# Edits to an antibody Fv against a mercuric ion-binding protein

The target was a mercuric ion-binding protein from Komagataeibacter, or possibly one domain of it. The site covered a helix, the neighbouring strand edge and nearby loops.

Target sequence: MAATGLQQVEGIENMETLTINIGGMTCDGCASKVVHALESVEGVSMVQVSLEKGKATVTYDGRYTNVDDLFAAVDDAGFDAGY

Starting Fv: VH: EVQLVESGGGLVQPGGSLRLSCAASGFAFAMFYMNWVRQAPGKGLEWVGEIKNKADGYTTHYAESVKGRFTISRDDSKNSLYLQMNSLKTEDTAVYYCARKMQVTIDGESFITSFDPWGQGTTVTVSS VL: DIVMTQTPLSLSVTPGQPASISCKSSQSLLLSFGLTKFNWVLQKPGQSPQRLIYEADVRSSGVPDRFSGSGSGTDFTLKISRVEAEDVGVYYCMQYLGLITFGQGTKLEIK

A model of the two together, with the target as the first chain:
């Protein structure tokens, strides 16, 4: 898979980083909802959200989750997830 | 399935030492802050201390009641957390739990967003 | 240190009836972005503590929807809409804004 936005986490062999573009995240409570949705996915270790840029960066363990599950979590929270 | 298993508890005399271990599996241990929490018999929960991850310098913090006597360490290659307890007192008698913390960032500001899971506990008894 | 004060310390409830537990913190636990550094933790008899509610009002995975948390700032409430036998145990509030502290615990029993 050509993984735009995926990166190997330095010094942690099983961890990957994904940057997700998130549509509709325009308020303070929206960032919290995105954070809660992503942190609830098994295998997620770090979530960084930028309201200004409409992005979330997620560090996760590919043994327990994948990009599709992360996108689904954001979609289920009511936001549009994409690359 | 995320798991934390504490071990190393036992009976020790006042003034003695004991080393507890917490074995982690099912998650990327090295990325998380780790905590020790204890519960004296018939009492509530008491936080003991915390160790941060490598990215944040493995910095430690302790409750005042244990500062100077307890040392928290970790070995990320073994997915293990440790509590070295020295100069033990009878009031250190408790079940000791490890627990993990997750940290998130919103617009460059860091927050702790969860405190889960907890281990099953290991019992330390300090008496003569 | 941030002091967490729970009321009541003991609660005896007829099965099927509601229950409510209050917790007050000595300072606001509200941060930027609506984050609230407050959890409810349940310790069932003979078991280790488990997270029940985090961020004041978010249920942990697997927690039934009869449990709800509310509040922000300094005043927090845990409600159980219909108490069941499996809900017995000691409920702790906790804060993690500063050095972690817990409330005294509320023991829930079935009448």
């Amino acid at each position: 898979m050509a993984a735009t936005g995926l990166q190997q986490v330095e010094g942690i062999e099983n961890m990957e980083t994904l940057t997700i573009n998130i549509g509709g995240m325009t308020c303070d409570g929206c960032a919290s909802k995105v954070v809660h949705a992503l942190e609830s996915v098994e295998g997620v270790s770090m979530v960084q959200v930028s309201l200004e840029k409409g992005k979330a960066t997620v560090t996760y363990d590919g043994r327990y989750t994948n990009v599709d599950d992360l996108f689904a979590a954001v979609d289920d929270a009511g936001f549009d997830a994409g690359y | 399935e995320v798991q934390l298993v504490e071990s190393g508890g036992g009976l020790v005399q006042p003034g003695g030492s004991l080393r507890l271990s917490c074995a982690a599996s099912g998650f990327a241990f090295a990325m998380f802050y780790m905590n020790w929490v204890r519960q004296a018999p018939g009492k509530g929960l008491e936080w003991v201390g915390e160790i941060k991850n490598k990215a944040d310098g493995y910095t430690t913090h302790y409750a005042e009641s244990v500062k100077g006597r307890f040392t928290i360490s970790r070995d990320d290659s073994k997915n293990s957390l440790y509590l070295q307890m020295n100069s033990l007192k009878t009031e250190d008698t408790a079940v000791y739990y490890c627990a993990r913390k997750m940290q998130v960032t919103i617009d460059g500001e860091s927050f702790i967003t969860s405190f889960d899971p907890w281990g099953q506990g290991t019992t330390v008894t300090v008496s003569s | 240190d941030i002091v967490m004060t729970q009321t009541p310390l003991s609660l005896s409830v007829t099965p099927g009836q509601p229950a409510s537990i209050s917790c007050k913190s000595s300072q606001s636990l509200l941060l930027s972005f609506g984050l609230t550094k407050f959890n409810w933790v349940l310790q069932k008899p003979g078991q280790s503590p488990q997270r029940l509610i985090y961020e004041a009002d978010v249920r942990s995975s697997g927690v039934p929807d009869r449990f709800s948390g509310s509040g922000s700032g300094t005043d927090f409430t845990l409600k159980i809409s219909r108490v069941e036998a499996e809900d017995v145990g000691v409920y702790y509030c906790m804060q993690y804004l500063g050095l972690i502290t817990f409330g005294q615990g509320t023991k829930l029993e079935i009448k």

All structures were generated by a model and all binding effects predicted from them, with nothing measured. Numbering is sequential along each chain and follows no antibody scheme.

At the start, the heavy CDR-H3 loop paired its backbone with target V47 and V49, while light-chain residues lay along the target helix from S32 to S40. Each trial edited the current lead, the best design up to that point.

## Trial 1: light L35M

Light L35, in CDR-L1, rested against target S32. With methionine there, the predicted advantage went to the variant, which became the current lead. The new side chain still met S32, so the contacts did not explain the gain, though an unbranched chain may have fitted the helix more easily.

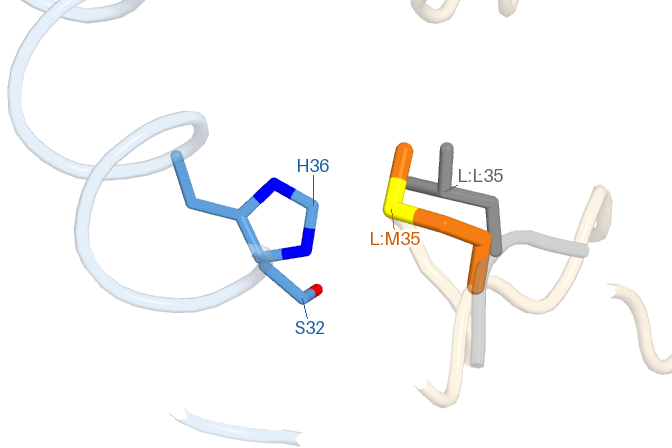
Light L35M beside target S32 and H36, with the old side chain gray, the new one orange and target residues blue. In every panel, a dashed line is a polar contact in that particular model; only those that persist from model to model count as bonds in the text.

## Trial 2: light G34E

Light G34, also in CDR-L1, only grazed target S32. The glutamate variant was predicted to outperform the current lead and was carried forward. Light E34 lay against target G29, light F33 gained a backbone hydrogen bond to target S32, and heavy I106 reached target V49. The edit probably helped seat the loop at the start of the helix.

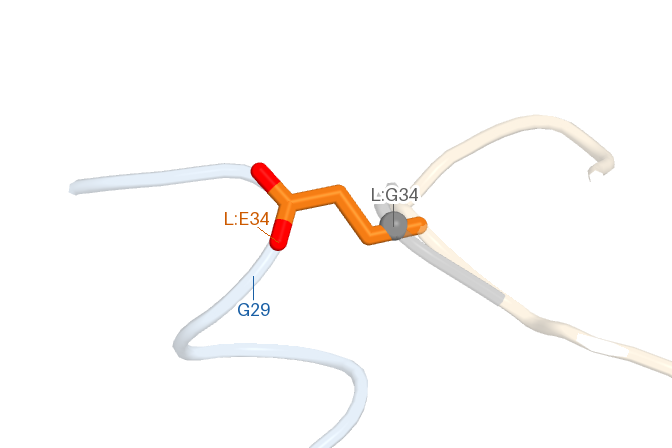
Light G34E beside target G29.

## Trial 3: heavy V104M

Heavy V104, in CDR-H3, sat against target V35 and V47. According to the prediction, the methionine variant bound far worse than the current lead, and it was dropped. It could not be placed reliably on the target. The space between helix and strand probably suited a compact valine better than a longer chain.

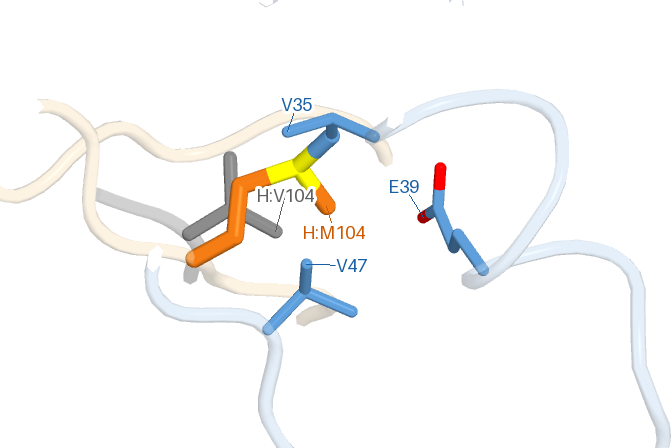
Heavy V104M with target V35, E39 and V47.

## Trial 4: heavy M31S

Heavy M31, in CDR-H1, covered target I12, S45 and M46. Predicted affinity was compromised by serine, and methionine stayed. Heavy S31 only brushed target S45, although heavy M102 picked up target M46. Serine was probably too short and polar to cover this largely hydrophobic patch.

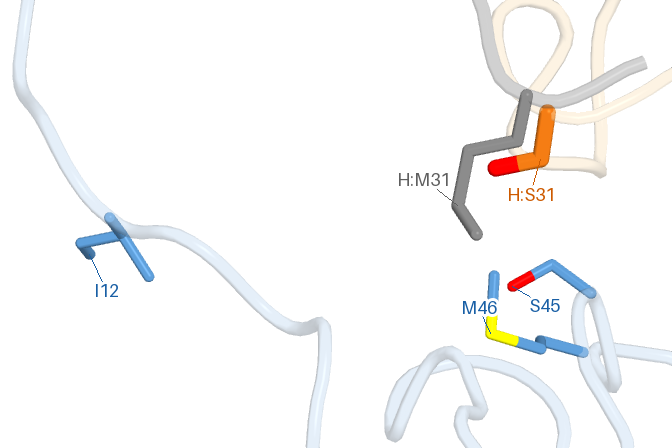
Heavy M31S with target I12, S45 and M46.

## Trial 5: heavy D107L

Heavy D107, in CDR-H3, paired its backbone with target V49, touched S50 and L51, and hydrogen-bonded to the L51 backbone. It also sat near the like-charged target E52. The modelled interface with leucine was far worse than that of the current lead, and the edit was discarded. No dependable binding geometry emerged. Leucine's side chain cannot accept hydrogen bonds, which probably outweighed any relief of charge repulsion.

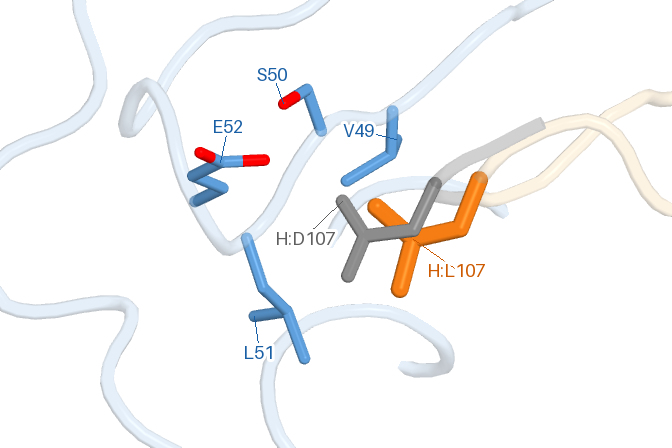
Heavy D107L with target V49, S50, L51 and E52.

## Trial 6: heavy Q103K

Heavy Q103, in CDR-H3, made only glancing contact with target M46 and V47. The computed effect of lysine was strongly favorable for binding, and the variant became the current lead. Heavy K103 had no lasting target partner, and heavy M31 lost its contact with target M46, so the contacts did not account for the gain. Added positive charge may have complemented the acidic target at a distance.

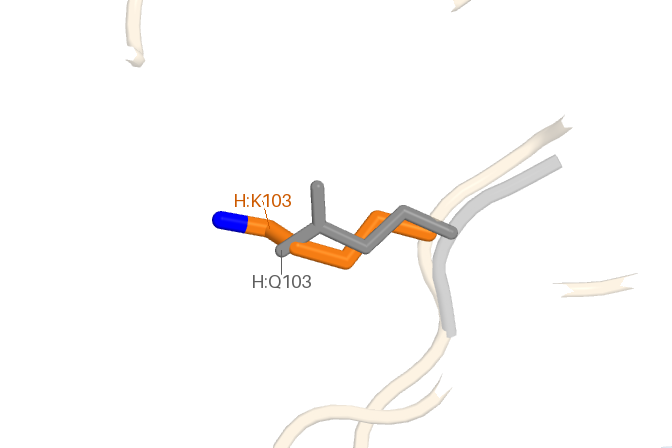
Heavy Q103K, with no target residue close enough to draw.

## Trial 7: heavy D107N

Heavy D107 still lay against target S50 and L51, and now hydrogen-bonded to the backbones of both L51 and E52. Against asparagine, the predicted advantage stayed with the current lead. Heavy N107 kept the bonds to target V49 and L51 but lost the E52 bond and the close packing, and light F33 let go of target L51. A neutral amide was probably a weaker partner than a carboxylate for these backbone NH groups.

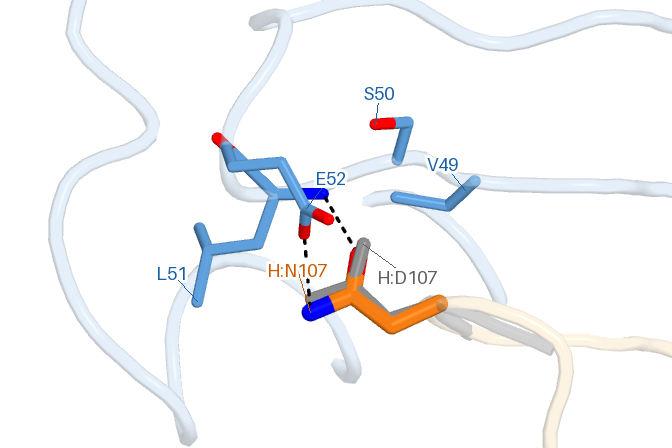
Heavy D107N with target V49, S50, L51 and E52.

## Trial 8: light E34I

Light E34 rested on target G29. The isoleucine variant was predicted to underperform the current lead by a wide margin and was set aside. Light I34 scarcely reached target S32. Light F33 lost its contact with target D28 and its backbone bond to S32, and heavy I106 lost target V49, although heavy T105 gained target Q48. A β-branched residue may have distorted a loop that accommodated glycine and glutamate.

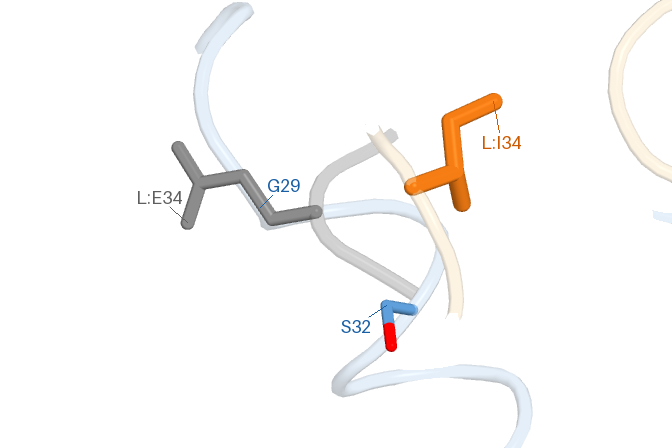
Light E34I with target G29 and S32.

## Trial 9: heavy D107E

Heavy D107 held the target segment from V49 to E52, and glutamate offered the same charge on a longer chain. The prediction had this variant binding far worse than the current lead, so aspartate stayed. Heavy E107 kept those contacts and added a hydrogen bond to target S50, while heavy I106 lost target V49. The contacts explained little of so large a drop, but the extra length may have displaced the loop.

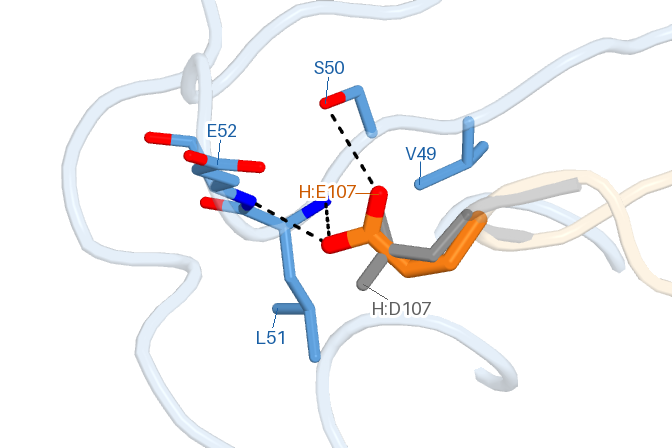
Heavy D107E with target V49, S50, L51 and E52.

## Trial 10: light Y54K

Light Y54, a framework residue, leaned on target H36 and hydrogen-bonded to S40. Expected affinity fell with lysine, and tyrosine was retained. Light K54 kept the S40 bond and formed a salt bridge with target E39, which also gained a hydrogen bond from heavy T113. The contact with H36 disappeared, suggesting that the aromatic ring was worth more than the new charge pair.

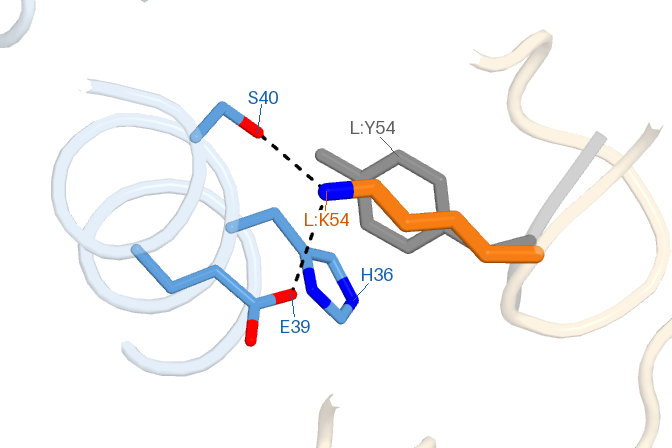
Light Y54K with target H36, E39 and S40.

## Trial 11: heavy D107Y

Heavy D107, bonded to the target backbone at V49, L51 and E52, was changed to tyrosine. The computed interface was far poorer than that of the current lead, and the edit was dropped. The variant's placement on the target was uncertain. The ring was probably too bulky for a position where even asparagine and glutamate had fallen short of aspartate.

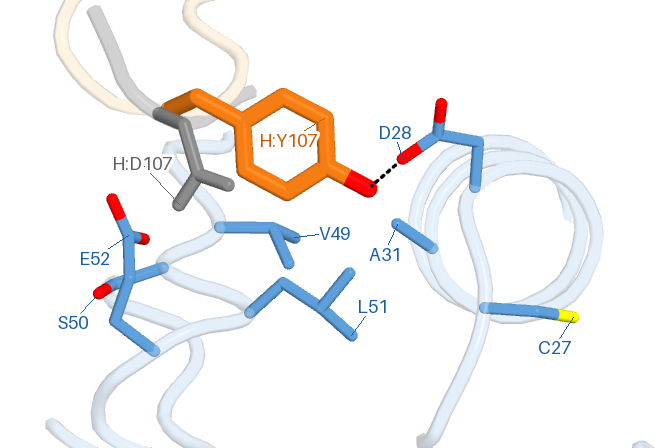
Heavy D107Y with target C27, D28, A31 and V49 through E52.

## Trial 12: light M35D

Light M35 by now spanned target S32 and H36. The predicted effect of aspartate was strongly unfavorable for binding, and methionine stayed. Light D35 only skimmed S32, and light F33 lost its backbone bond to that residue. A short, charged side chain probably could not cover the helix as leucine and methionine had, and would have been costly to shield from water.

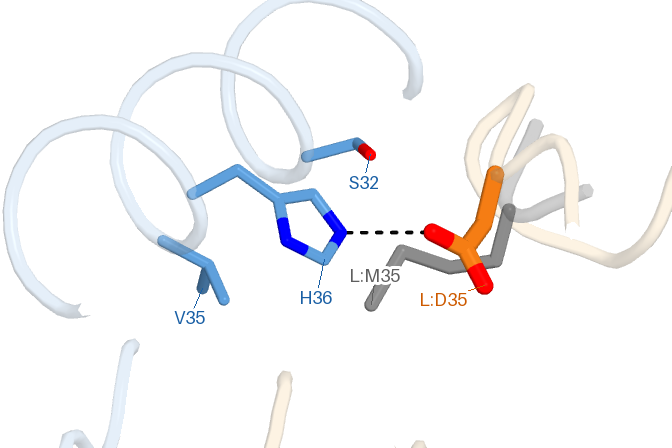
Light M35D with target S32, V35 and H36.

## Trial 13: heavy K101R

Heavy K101, in CDR-H3, had no consistent contact with the target. With arginine, the advantage in predicted binding went to the variant, which became the current lead. Heavy R101 had no steady partner either. Heavy M31 regained target M46, while light Y54 lost its hydrogen bond to target S40. The cause was unclear, though arginine may have supported the loop's shape while preserving its charge.

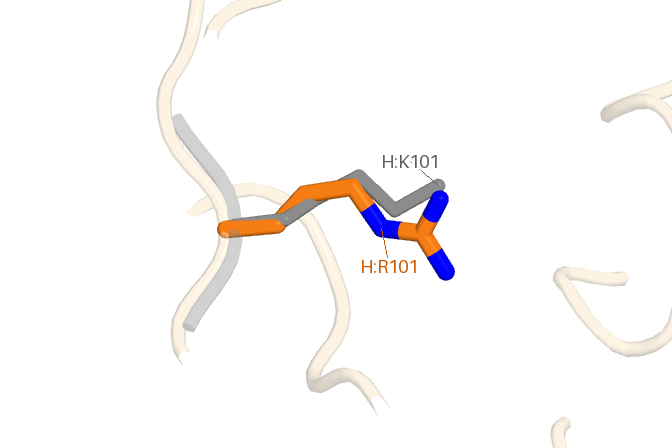
Heavy K101R, with no target residue close enough to draw.

## Trial 14: heavy G26P

Heavy G26, in CDR-H1, lay just within reach of target Y64. The proline variant roughly matched the current lead in predicted binding and was not kept. Heavy P26 made a backbone hydrogen bond to Y64, and heavy V2 gained contacts with target E42 and Y64, including a backbone bond to E42. These additions at the rim apparently brought little net benefit.

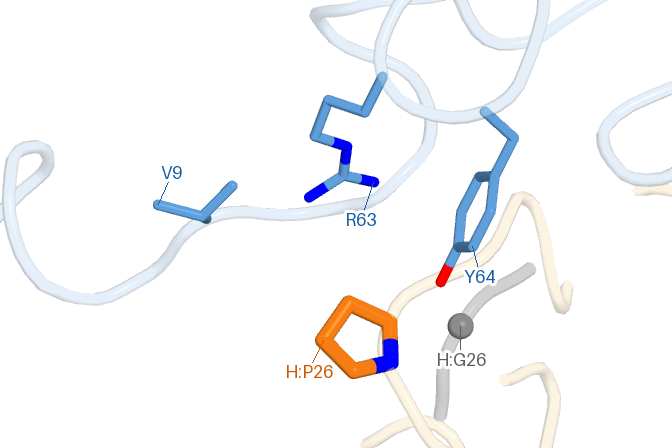
Heavy G26P with target V9, R63 and Y64.

## Trial 15: heavy G26A

Heavy G26, still only brushing target Y64, was changed to alanine. According to the prediction, the variant bound about as well as the current lead, and glycine stayed. Heavy A26 settled against Y64, but the contact was probably too peripheral to matter.

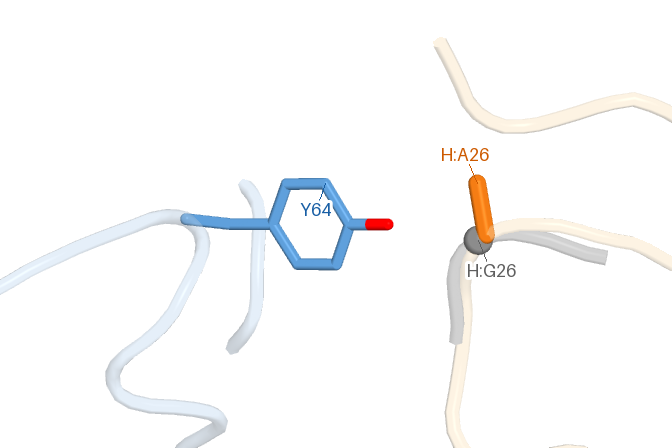
Heavy G26A beside target Y64.

## Trial 16: light V58T

Light V58, in CDR-L2, touched target H36. Predicted affinity was essentially unaltered by threonine, and valine was retained. Light T58 made only faint contact with H36, which suggested that this position contributed little or tolerated a polar group of similar shape.

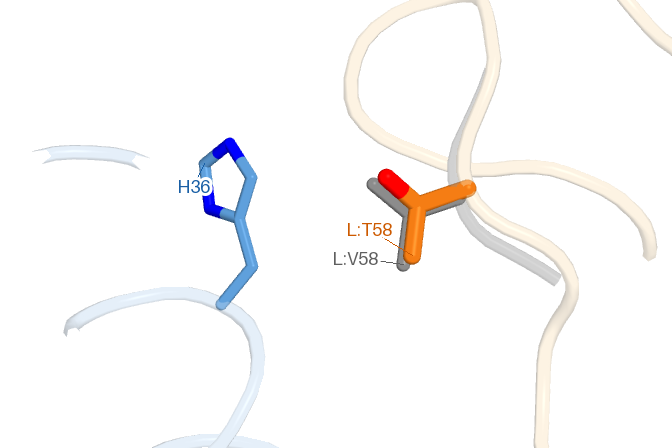
Light V58T beside target H36.

## Final design: heavy K101R/Q103K and light G34E/L35M

The best design overall came from trial 13. It was predicted to bind far better than the start, and its interface was modelled with confidence.

Final Fv: VH: EVQLVESGGGLVQPGGSLRLSCAASGFAFAMFYMNWVRQAPGKGLEWVGEIKNKADGYTTHYAESVKGRFTISRDDSKNSLYLQMNSLKTEDTAVYYCARRMKVTIDGESFITSFDPWGQGTTVTVSS VL: DIVMTQTPLSLSVTPGQPASISCKSSQSLLLSFEMTKFNWVLQKPGQSPQRLIYEADVRSSGVPDRFSGSGSGTDFTLKISRVEAEDVGVYYCMQYLGLITFGQGTKLEIK

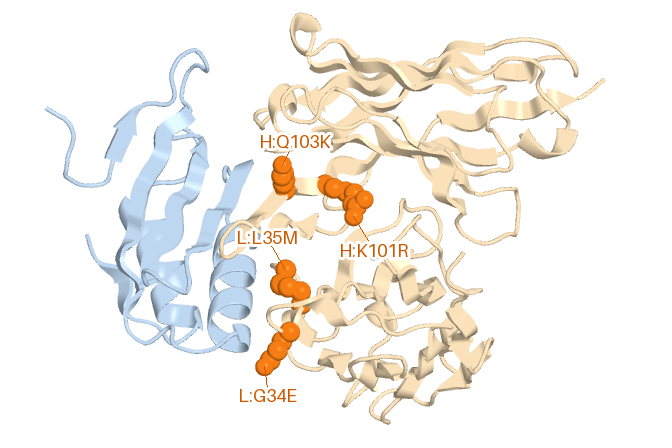
The final complex, with the target pale blue, the binder pale orange and the side chains that differ from the start as orange spheres.

## What this target wants from a binder

The predictions favored a CDR-H3 that paired with the target strand at V47 and V49 through the backbones of heavy T105 and D107, supported by hydrophobic heavy M102, V104 and I106. Compact valine was preferred at heavy 104, and aspartate beat every alternative tried at heavy 107. Lysine at heavy 103 and arginine at heavy 101 helped without steady target contact, and heavy 31 did better with a long nonpolar side chain.

Along the target helix, the predictions favored glutamate at light 34, methionine at light 35 and aromatic tyrosine at light 54. Heavy 26 and light 58 were indifferent to the edits tried.

The predictions argued against lengthening heavy 104 or 107, removing the charge at heavy 107, placing short polar residues at heavy 31 or light 35, and using isoleucine at light 34. An added hydrogen bond or salt bridge did not by itself ensure better predicted binding.